Tuning a minibinder against a Nocardiaceae ferredoxin

The surface this binder covers on its target, a ferredoxin from Nocardiaceae, has two kinds of chemistry. One part is largely nonpolar, with small residues that leave the backbone within reach. Beside it runs an acidic stretch rich in aspartate. The binder, 85 residues long, lays two helices across them.

Target sequence: MIRVSVDNTKCIAAGLCVGREPGIFDQNDDDGLVFVHRENVLPGEQEGVIESERICPSGAIAVHTD

Starting binder: SPERFRRLYVMMASQFYVLKDLGFSVKERVKMQKALYRRAGLAESDEDAAEIVYDIAVNVGDLSEEKAEEITDEFMERFEKELAN

Modelled complex:
């Protein structure tokens, strides 16, 4: 099972993860900081979540395998 | 498709950096960013992308036409450069 977490203290509000996987990631409207709707990643979402971790310019996203 | 996701990424990143470099607040940027990712899939051409970015600046950002043109011009410069890679 793949899980995802975010560290919004690292987030710079770029919104790239939200654009890539809006079913998982979202931004707070006031401060733009990332949060997740769900930590559990479905098989169809796995590629997009892994790519979101890679493209995040500030390294705010962590993917956990096992 | 991989090509469509790359195009989305380049559009989103280009808008983000243009808005950040022009000094927009996080709150101003977030509403325009959310509008962009919802509409980016409608862009069939570079001209479509420019029209979407311009429209968002005017109608979502409540910005003047002059500011929207500035954003769109800088967006297109970044967008075209990144897509050529």
């Amino acid at each position: 099972m793949i899980r995802v977490s975010v560290d919004n203290t690292k987030c710079i509000a770029a919104g790239l993860c939200v654009g890539r996987e809006p079913g998982i990631f979202d931004q707070n409207d006031d401060d733009g900081l990332v949060f997740v709707h769900r930590e559990n990643v479905l098989p169809g979402e796995q590629e997009g979540v892994i790519e979101s971790e890679r493209i995040c310019p500030s390294g705010a996203i962590a993917v956990h395998t096992d | 498709s991989p090509e469509r996701f790359r195009r989305l990424y380049v559009m989103m990143a280009s808008q983000f950096y243009v808005l950040k470099d022009l000094g927009f607040s996080v709150k101003e940027r977030v509403k325009m960013q959310k509008a962009l990712y919802r509409r980016a899939g409608l862009a069939e051409s570079d001209e479509d992308a420019a029209e979407i970015v311009y429209d968002i600046a005017v109608n979502v950002g409540d910005l003047s036409e002059e500011k929207a043109e500035e954003i769109t011009d800088e967006f297109m410069e970044r967008f075209e450069k990144e897509l050529a890679n």

On the binder's first helix, F5 rests against target R20, Y9 against target L16 and I55, A13 against target L16, and F16 against the target's I12–A14 loop. The second helix meets that loop too, along with target V18, G19 and the acidic stretch from D26 to D31.

All structures and binding effects here are computed estimates, and none has been tested by experiment. Each step makes one change to the current lead, the best design so far, beginning with the starting binder.

1. Binder V26, on the second helix, rests against target D31. Would swapping the current lead for the V26→L variant improve predicted binding? Result: No, it is a setback, and valine stays. The variant cannot be placed reliably on the target, so its contacts are unknown. A longer nonpolar side chain may be a poor match for this acidic edge.

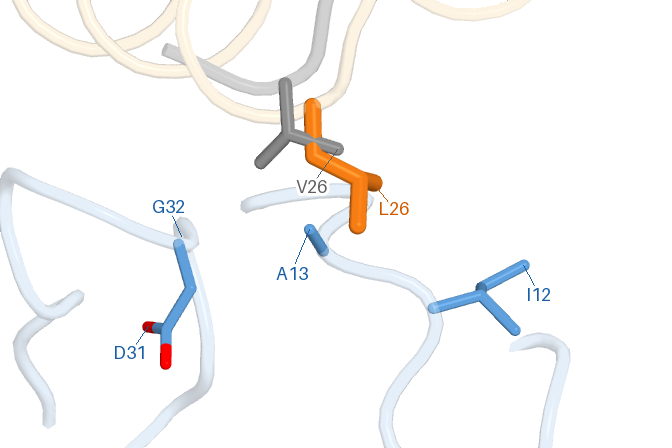
V26→L, with the old side chain in gray, the new one in orange, and target I12, A13, D31 and G32 in blue. These views use one predicted model apiece and draw its polar contacts as dashes; the text follows the consensus of the predictions, so the two can differ.

2. Binder L8, on the first helix, only grazes target G19. Is the L8→Y variant expected to bind less or more avidly than the current lead? Result: Less avidly, so leucine is kept. No dependable bound arrangement emerges, and the faint original contact does little to explain the loss.

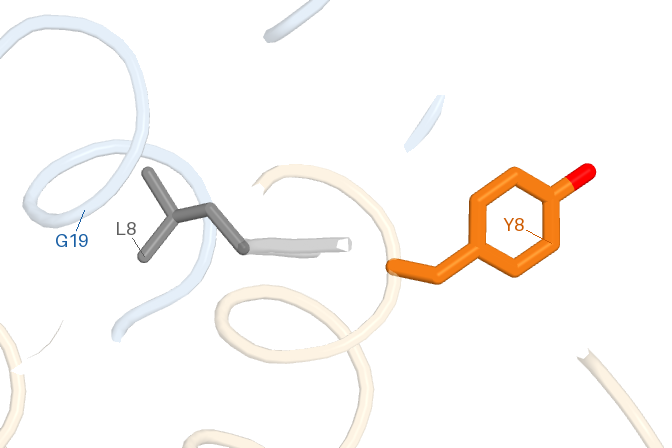
L8→Y beside target G19, with the variant laid onto the earlier design's pose.

3. Binder Y37, on the second helix, lies against target V18 and G19. Is the Y37→W variant worse at binding than the current lead? Result: Yes, it is predicted to be worse, and tyrosine remains. Where the tryptophan would sit is uncertain. Glycine offers a flat spot for an aromatic ring, but the larger double ring may not settle there as neatly.

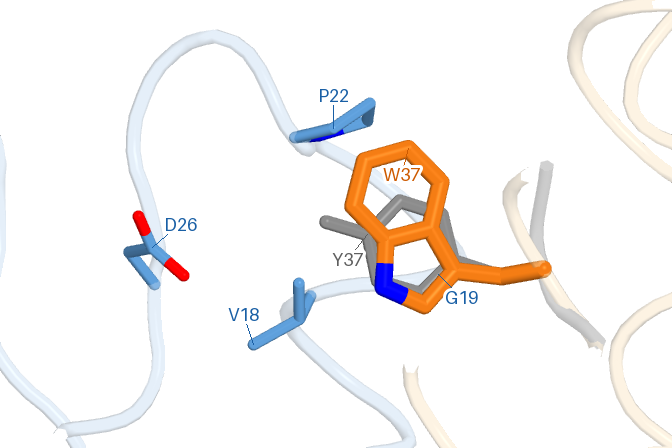
Y37→W with target V18, G19, P22 and D26.

4. Binder K34, on the second helix, forms salt bridges with target D26 and D29. It also leans on target Q27 and hydrogen-bonds to that residue's backbone. Does K34→I make the association less stable? Result: Yes, the modelled association is far less stable, and the change is dropped. The variant has no well-defined placement. Isoleucine's side chain has neither a charge nor a hydrogen-bond donor, which probably leaves both aspartates without their partner.

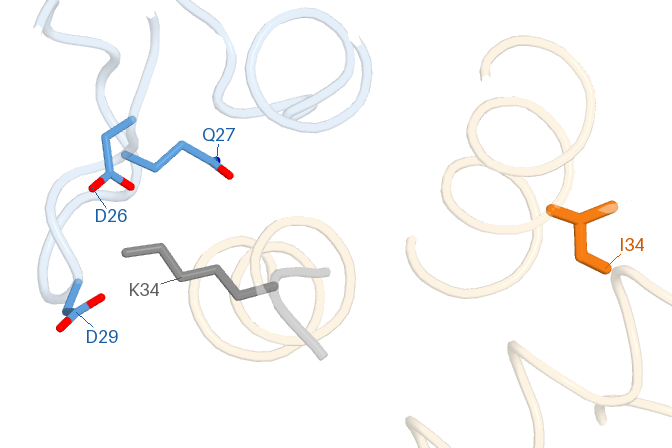
K34→I near target D26, Q27 and D29, overlaid on the earlier pose.

5. Leucine generally suits a helix better than isoleucine does. Could K34→L, replacing the same lysine between target D26 and D29, boost the binder's avidity? Result: No, it is predicted to reduce binding greatly, so lysine stays. The bound geometry is again unresolved. Two similar outcomes suggest that the trouble lies in losing lysine's interactions, more than in the replacement's fit to a helix.

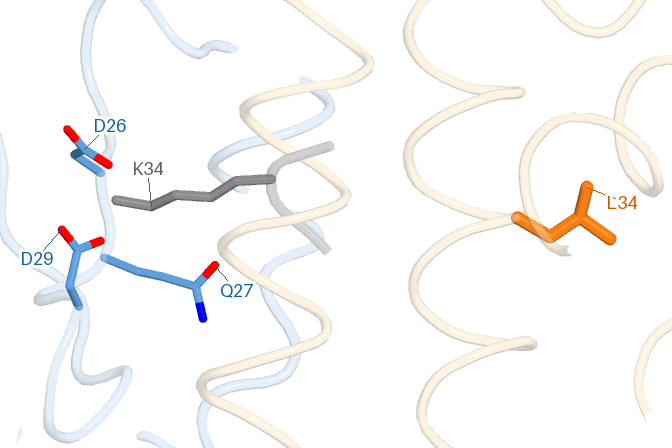
K34→L near target D26, Q27 and D29, overlaid on the earlier pose.

6. Binder R29, on the second helix, just brushes target I12 and A13. How would you rate R29→L: helps, hurts, or neutral? Result: It hurts predicted binding badly, and arginine is retained. There is no trustworthy picture of the leucine's contacts. Such light initial contact does not explain so large a loss, though arginine's reach and positive charge may be useful near this acidic surface.

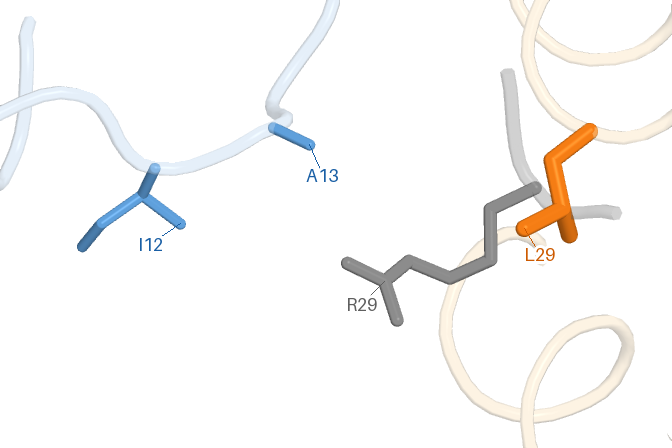
R29→L beside target I12 and A13.

7. Binder Q33, on the second helix, hydrogen-bonds to the backbone of target A13 and A14. Would trading the current lead for the Q33→M variant improve our hit? Result: No, it is a large predicted setback, and glutamine stays. The variant finds no clear seat on the target. Methionine is similar in size but lacks the amide, so the loss of those backbone hydrogen bonds is the likely cause.

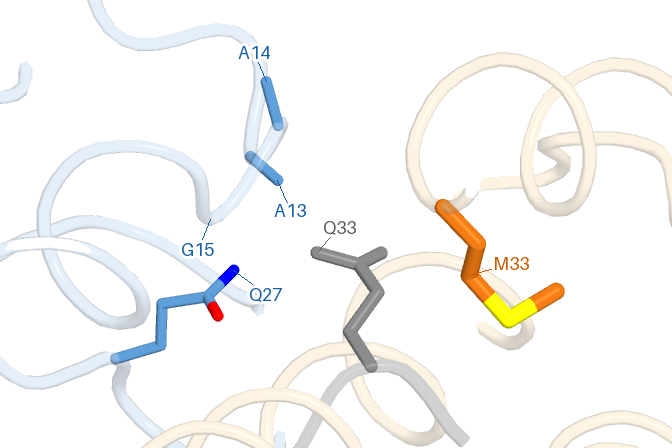
Q33→M with target A13, A14, G15 and Q27, superimposed on the earlier pose.

8. Binder V30, on the second helix, makes glancing contact with target Q27, N28, D29 and G32. Can you tell whether the V30→Q variant binds less or more avidly than the current lead? Result: Far less avidly, by prediction, so valine is kept. The new contacts cannot be trusted. With several target residues already close, there may be little room for a longer, polar side chain.

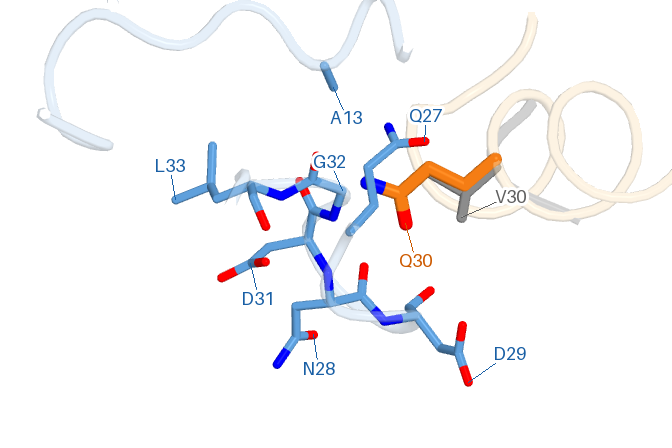
V30→Q among target Q27, N28, D29 and G32, superimposed on the earlier pose.

9. Binder V26 sits against target D31, with a side chain that cannot form hydrogen bonds. Is the V26→N variant worse at binding than the current lead? Result: No, it is predicted to be far better, and it becomes the current lead. Binder N26 hydrogen-bonds to the backbone of target D31 and nestles against target A13. Elsewhere, binder M12 gains contact with target L16 and G19, and binder K27 now presses against target D30. The short amide probably supplies a polar anchor that helps both helices settle.

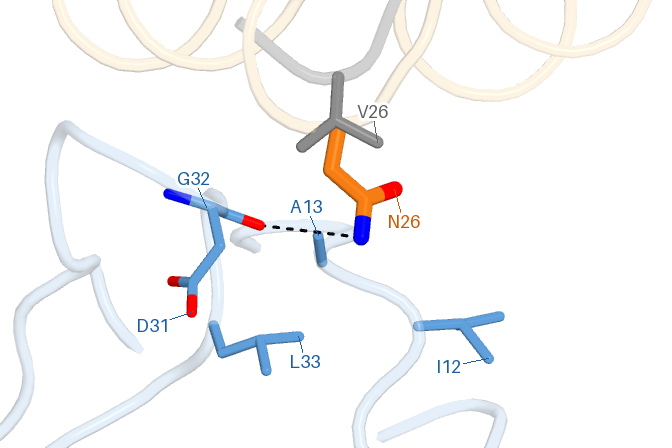
V26→N with target I12, A13, D31, G32 and L33.

10. In the lead that carries N26, binder K34 still pairs with target D26 and D29 and bonds to the backbone of target Q27. Does K34→Y make the association less stable? Result: Yes, the computed association is much less stable, and lysine remains. No convincing complex emerges. Tyrosine can donate a hydrogen bond, but its bulky, neutral ring is presumably no substitute for a positive charge between two carboxylates.

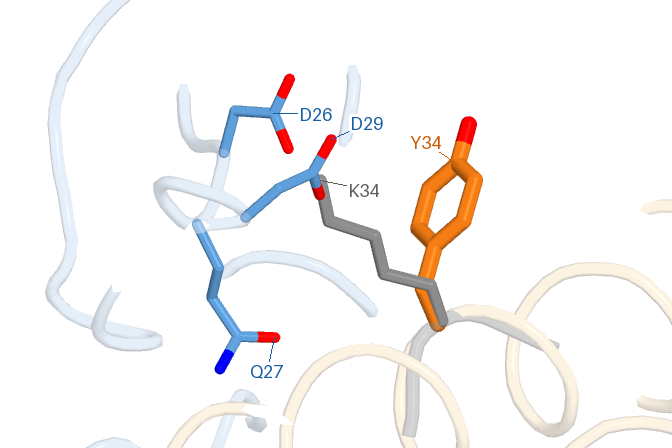
K34→Y near target D26, Q27 and D29, laid onto the earlier pose.

11. Binder F16, on the first helix, covers target I12, A13 and A14. Could F16→L boost avidity for the target? Result: No, binding is expected to fall sharply, and phenylalanine stays. The leucine's position is uncertain. It preserves the nonpolar character, but a smaller, branched side chain may cover this loop less fully than a flat ring does.

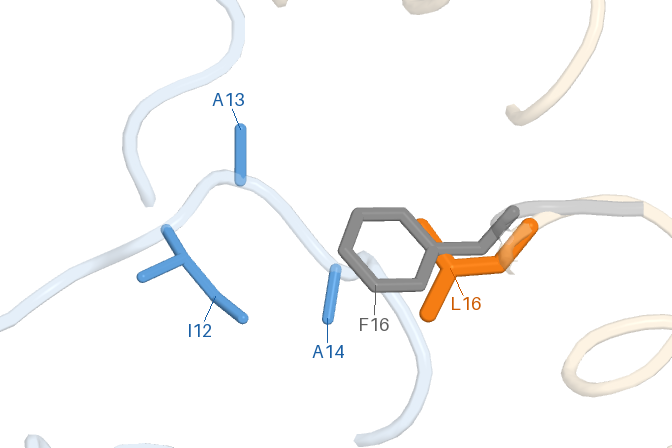
F16→L beside target I12, A13 and A14.

12. Binder N26 touches target A13 and hydrogen-bonds to the backbone of target D31. Does N26→Y help, hurt, or make no difference? Result: It hurts predicted binding severely, so asparagine is carried forward. The variant's placement is unresolved. Tyrosine probably cannot reproduce the short backbone bond, and together with the leucine result this suggests a site suited to a compact polar group.

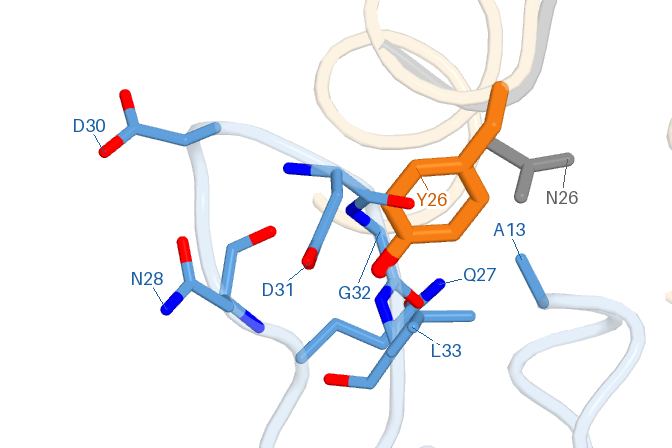
N26→Y with target A13, D30, D31 and their neighbors, overlaid on the earlier pose.

13. Binder K34 offers a positive charge to target D26 and D29 while also holding target Q27, and arginine carries the same charge. Would swapping the current lead for the K34→R variant be an improvement? Result: No, it is a major predicted setback, and lysine is kept. The arginine makes no consistent contact with the target. Charge alone seems insufficient: lysine's small tip may fit among these partners in a way that arginine's broad, flat one cannot.

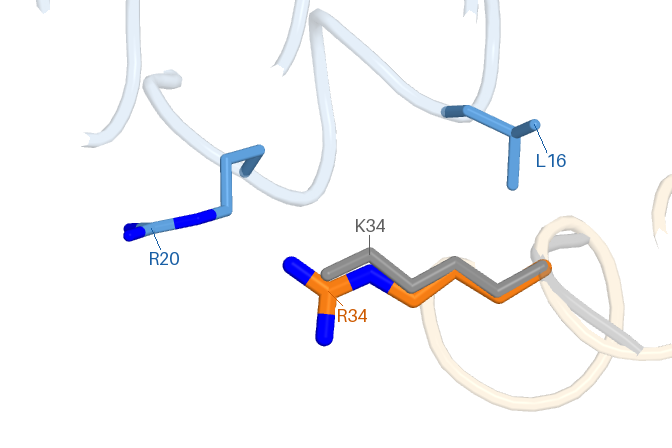
K34→R with target L16 and R20, the old binder laid onto the new pose.

14. The ring of binder F16 lies across target I12, A13 and A14. Would you expect the F16→W variant to bind less or more avidly than the current lead? Result: Much less avidly in the prediction, so the lead is unchanged. No reliable bound structure is available. An aromatic side chain is apparently not enough, and tryptophan may be too large where leucine is too small.

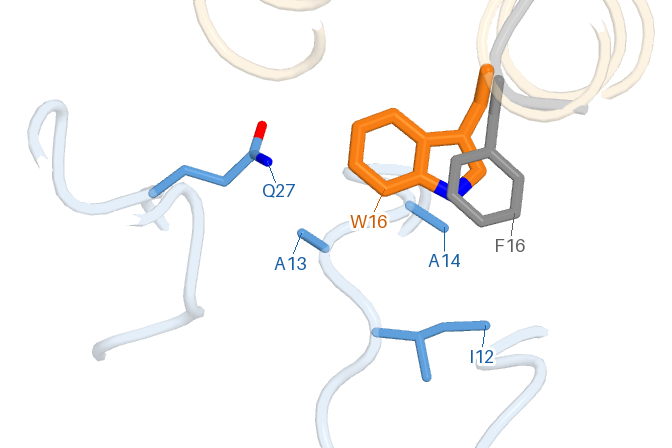
F16→W with target I12, A13, A14 and Q27, superimposed on the earlier pose.

15. In the current lead, binder V30 is tucked against target Q27, D29 and G32. Is the V30→L variant worse at binding? Result: Yes, its predicted binding is worse, and valine stays. Leucine touches the same target residues, but binder K27 loses its packing against target D30, and binder K34 loses both its packing and its backbone hydrogen bond with target Q27. The extra bulk seems to displace nearby interactions, so a change can keep its own contacts and still cost its neighbors theirs.

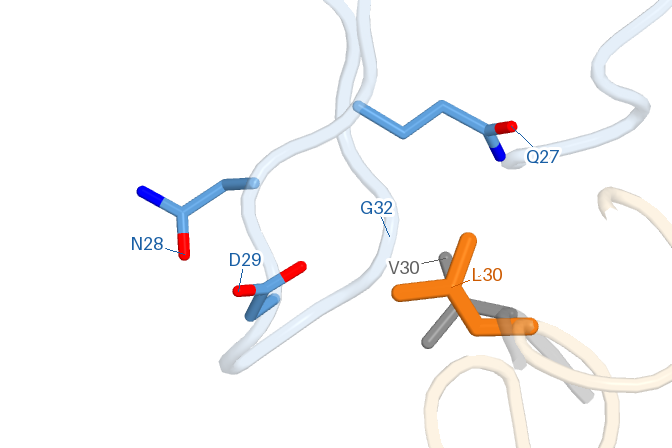
V30→L among target Q27, N28, D29 and G32.

16. Asparagine is close in size to binder V30, which meets target Q27, D29 and G32. Does V30→N make the association less stable? Result: Yes, modelled stability drops steeply, and the change is discarded. The variant cannot be positioned with confidence. Taken with glutamine and leucine, this suggests that the position needs a side chain both small and nonpolar, despite its polar surroundings.

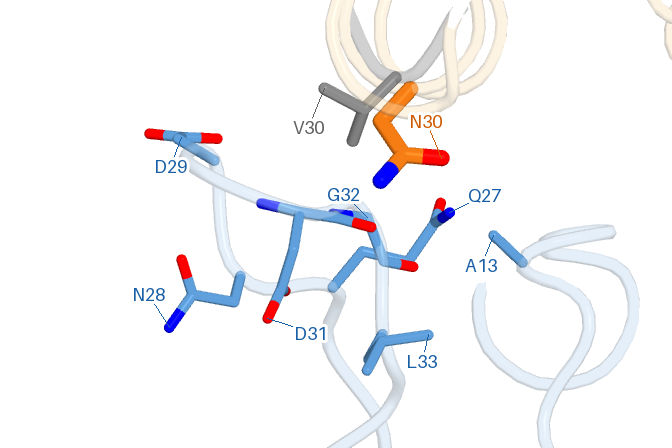
V30→N among target Q27, N28, D29 and G32, laid onto the earlier pose.

17. Binder F16 contacts target I12, A13 and A14, on a protein that is acidic overall. Could F16→K boost the binder's avidity? Result: No, predicted binding is far weaker, and phenylalanine remains. The lysine's contacts are undetermined. These loop residues offer no acidic side chain, so the change probably gives up nonpolar packing without gaining a salt bridge.

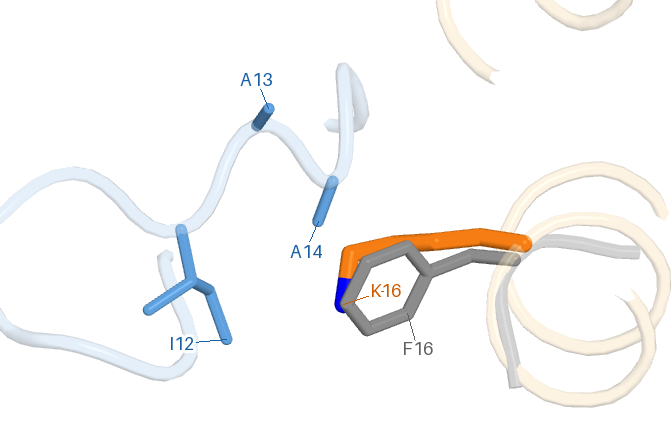
F16→K beside target I12, A13 and A14, overlaid on the earlier pose.

18. Binder Y9, on the first helix, leans on target L16 and I55. How does Y9→M rate: helps, hurts, or neutral? Result: It helps predicted binding greatly, and this variant, which also carries N26, becomes the current lead. Methionine keeps both contacts and also reaches target G19 and R20. Meanwhile, binder F5 loses contact with target I55, and binder M12 with target L16. The flexible, nonpolar chain probably follows this surface more closely than a rigid ring, enough to outweigh those losses.

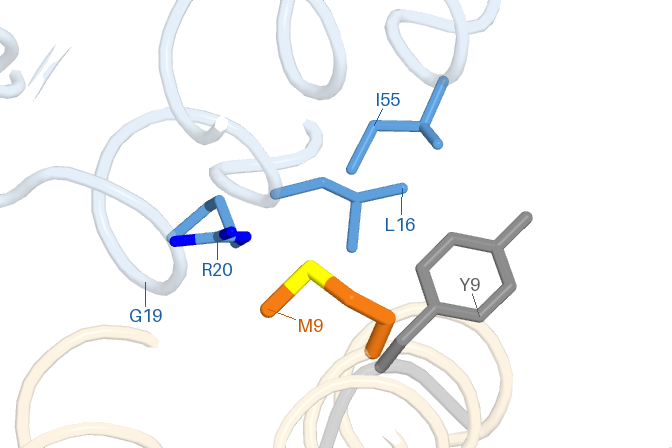
Y9→M with target L16, G19, R20 and I55.

19. With M9 now on the same helix, binder F16 still covers target I12, A13 and A14. Would replacing the current lead with its F16→L variant improve our hit? Result: No, it is again a large predicted setback, and phenylalanine stays. The complex is poorly defined, as in step 11. The same outcome in two backgrounds suggests that the loop's preference for this ring holds with either residue at binder position 9.

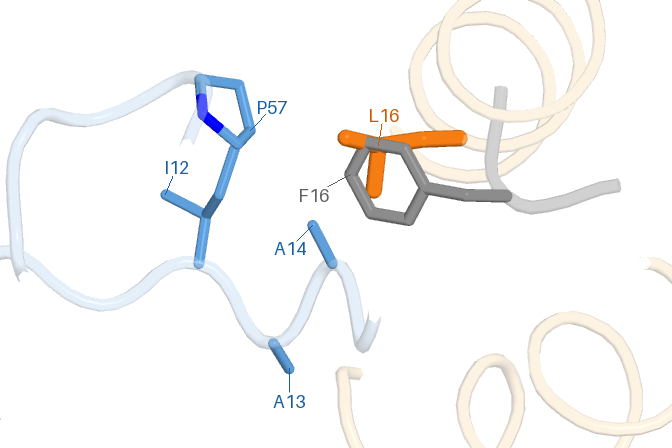
F16→L with target I12, A13, A14 and P57.

The best design overall is V26→N/Y9→M. It is predicted to bind far better than the starting binder, and its interface is modelled with confidence.

Final binder: SPERFRRLMVMMASQFYVLKDLGFSNKERVKMQKALYRRAGLAESDEDAAEIVYDIAVNVGDLSEEKAEEITDEFMERFEKELAN

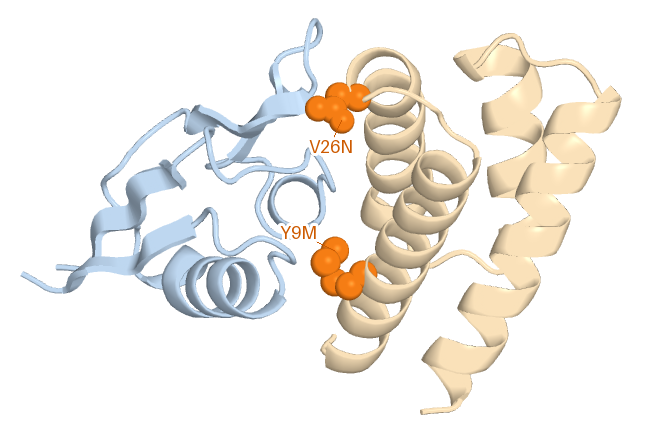
The whole final complex, with the target in pale blue, the binder in pale orange, and the side chains changed by V26→N/Y9→M as orange spheres.

On the target's nonpolar patch, the predictions favor side chains that match the local shape. Binder position 9 does better with flexible methionine than with tyrosine, spanning target L16, G19, R20 and I55. Binder position 16 favors phenylalanine over smaller, larger or charged replacements on the target's I12–A14 loop, and binder position 37 favors tyrosine over tryptophan against target V18 and G19. Binder F5, M12 and A13 add packing, as does K27 at the acidic edge, but no step tests them.

Along the target's exposed backbone and acidic stretch, the predictions favor precisely placed polar groups. Binder N26 bonds to the backbone of target D31, and binder Q33 to that of target A13 and A14. In the final model, binder R29 bonds to the backbone of target I12 and A13, which may explain why leucine serves poorly there. Binder position 34 favors lysine specifically, paired with target D26 and D29, while a small nonpolar valine at binder position 30 appears to leave room for that lysine to reach target Q27.

The predictions argue against trading these polar anchors for nonpolar side chains, adding bulk at binder positions 8, 16, 26, 30 or 37, and assuming that any positive charge will suit an acidic target.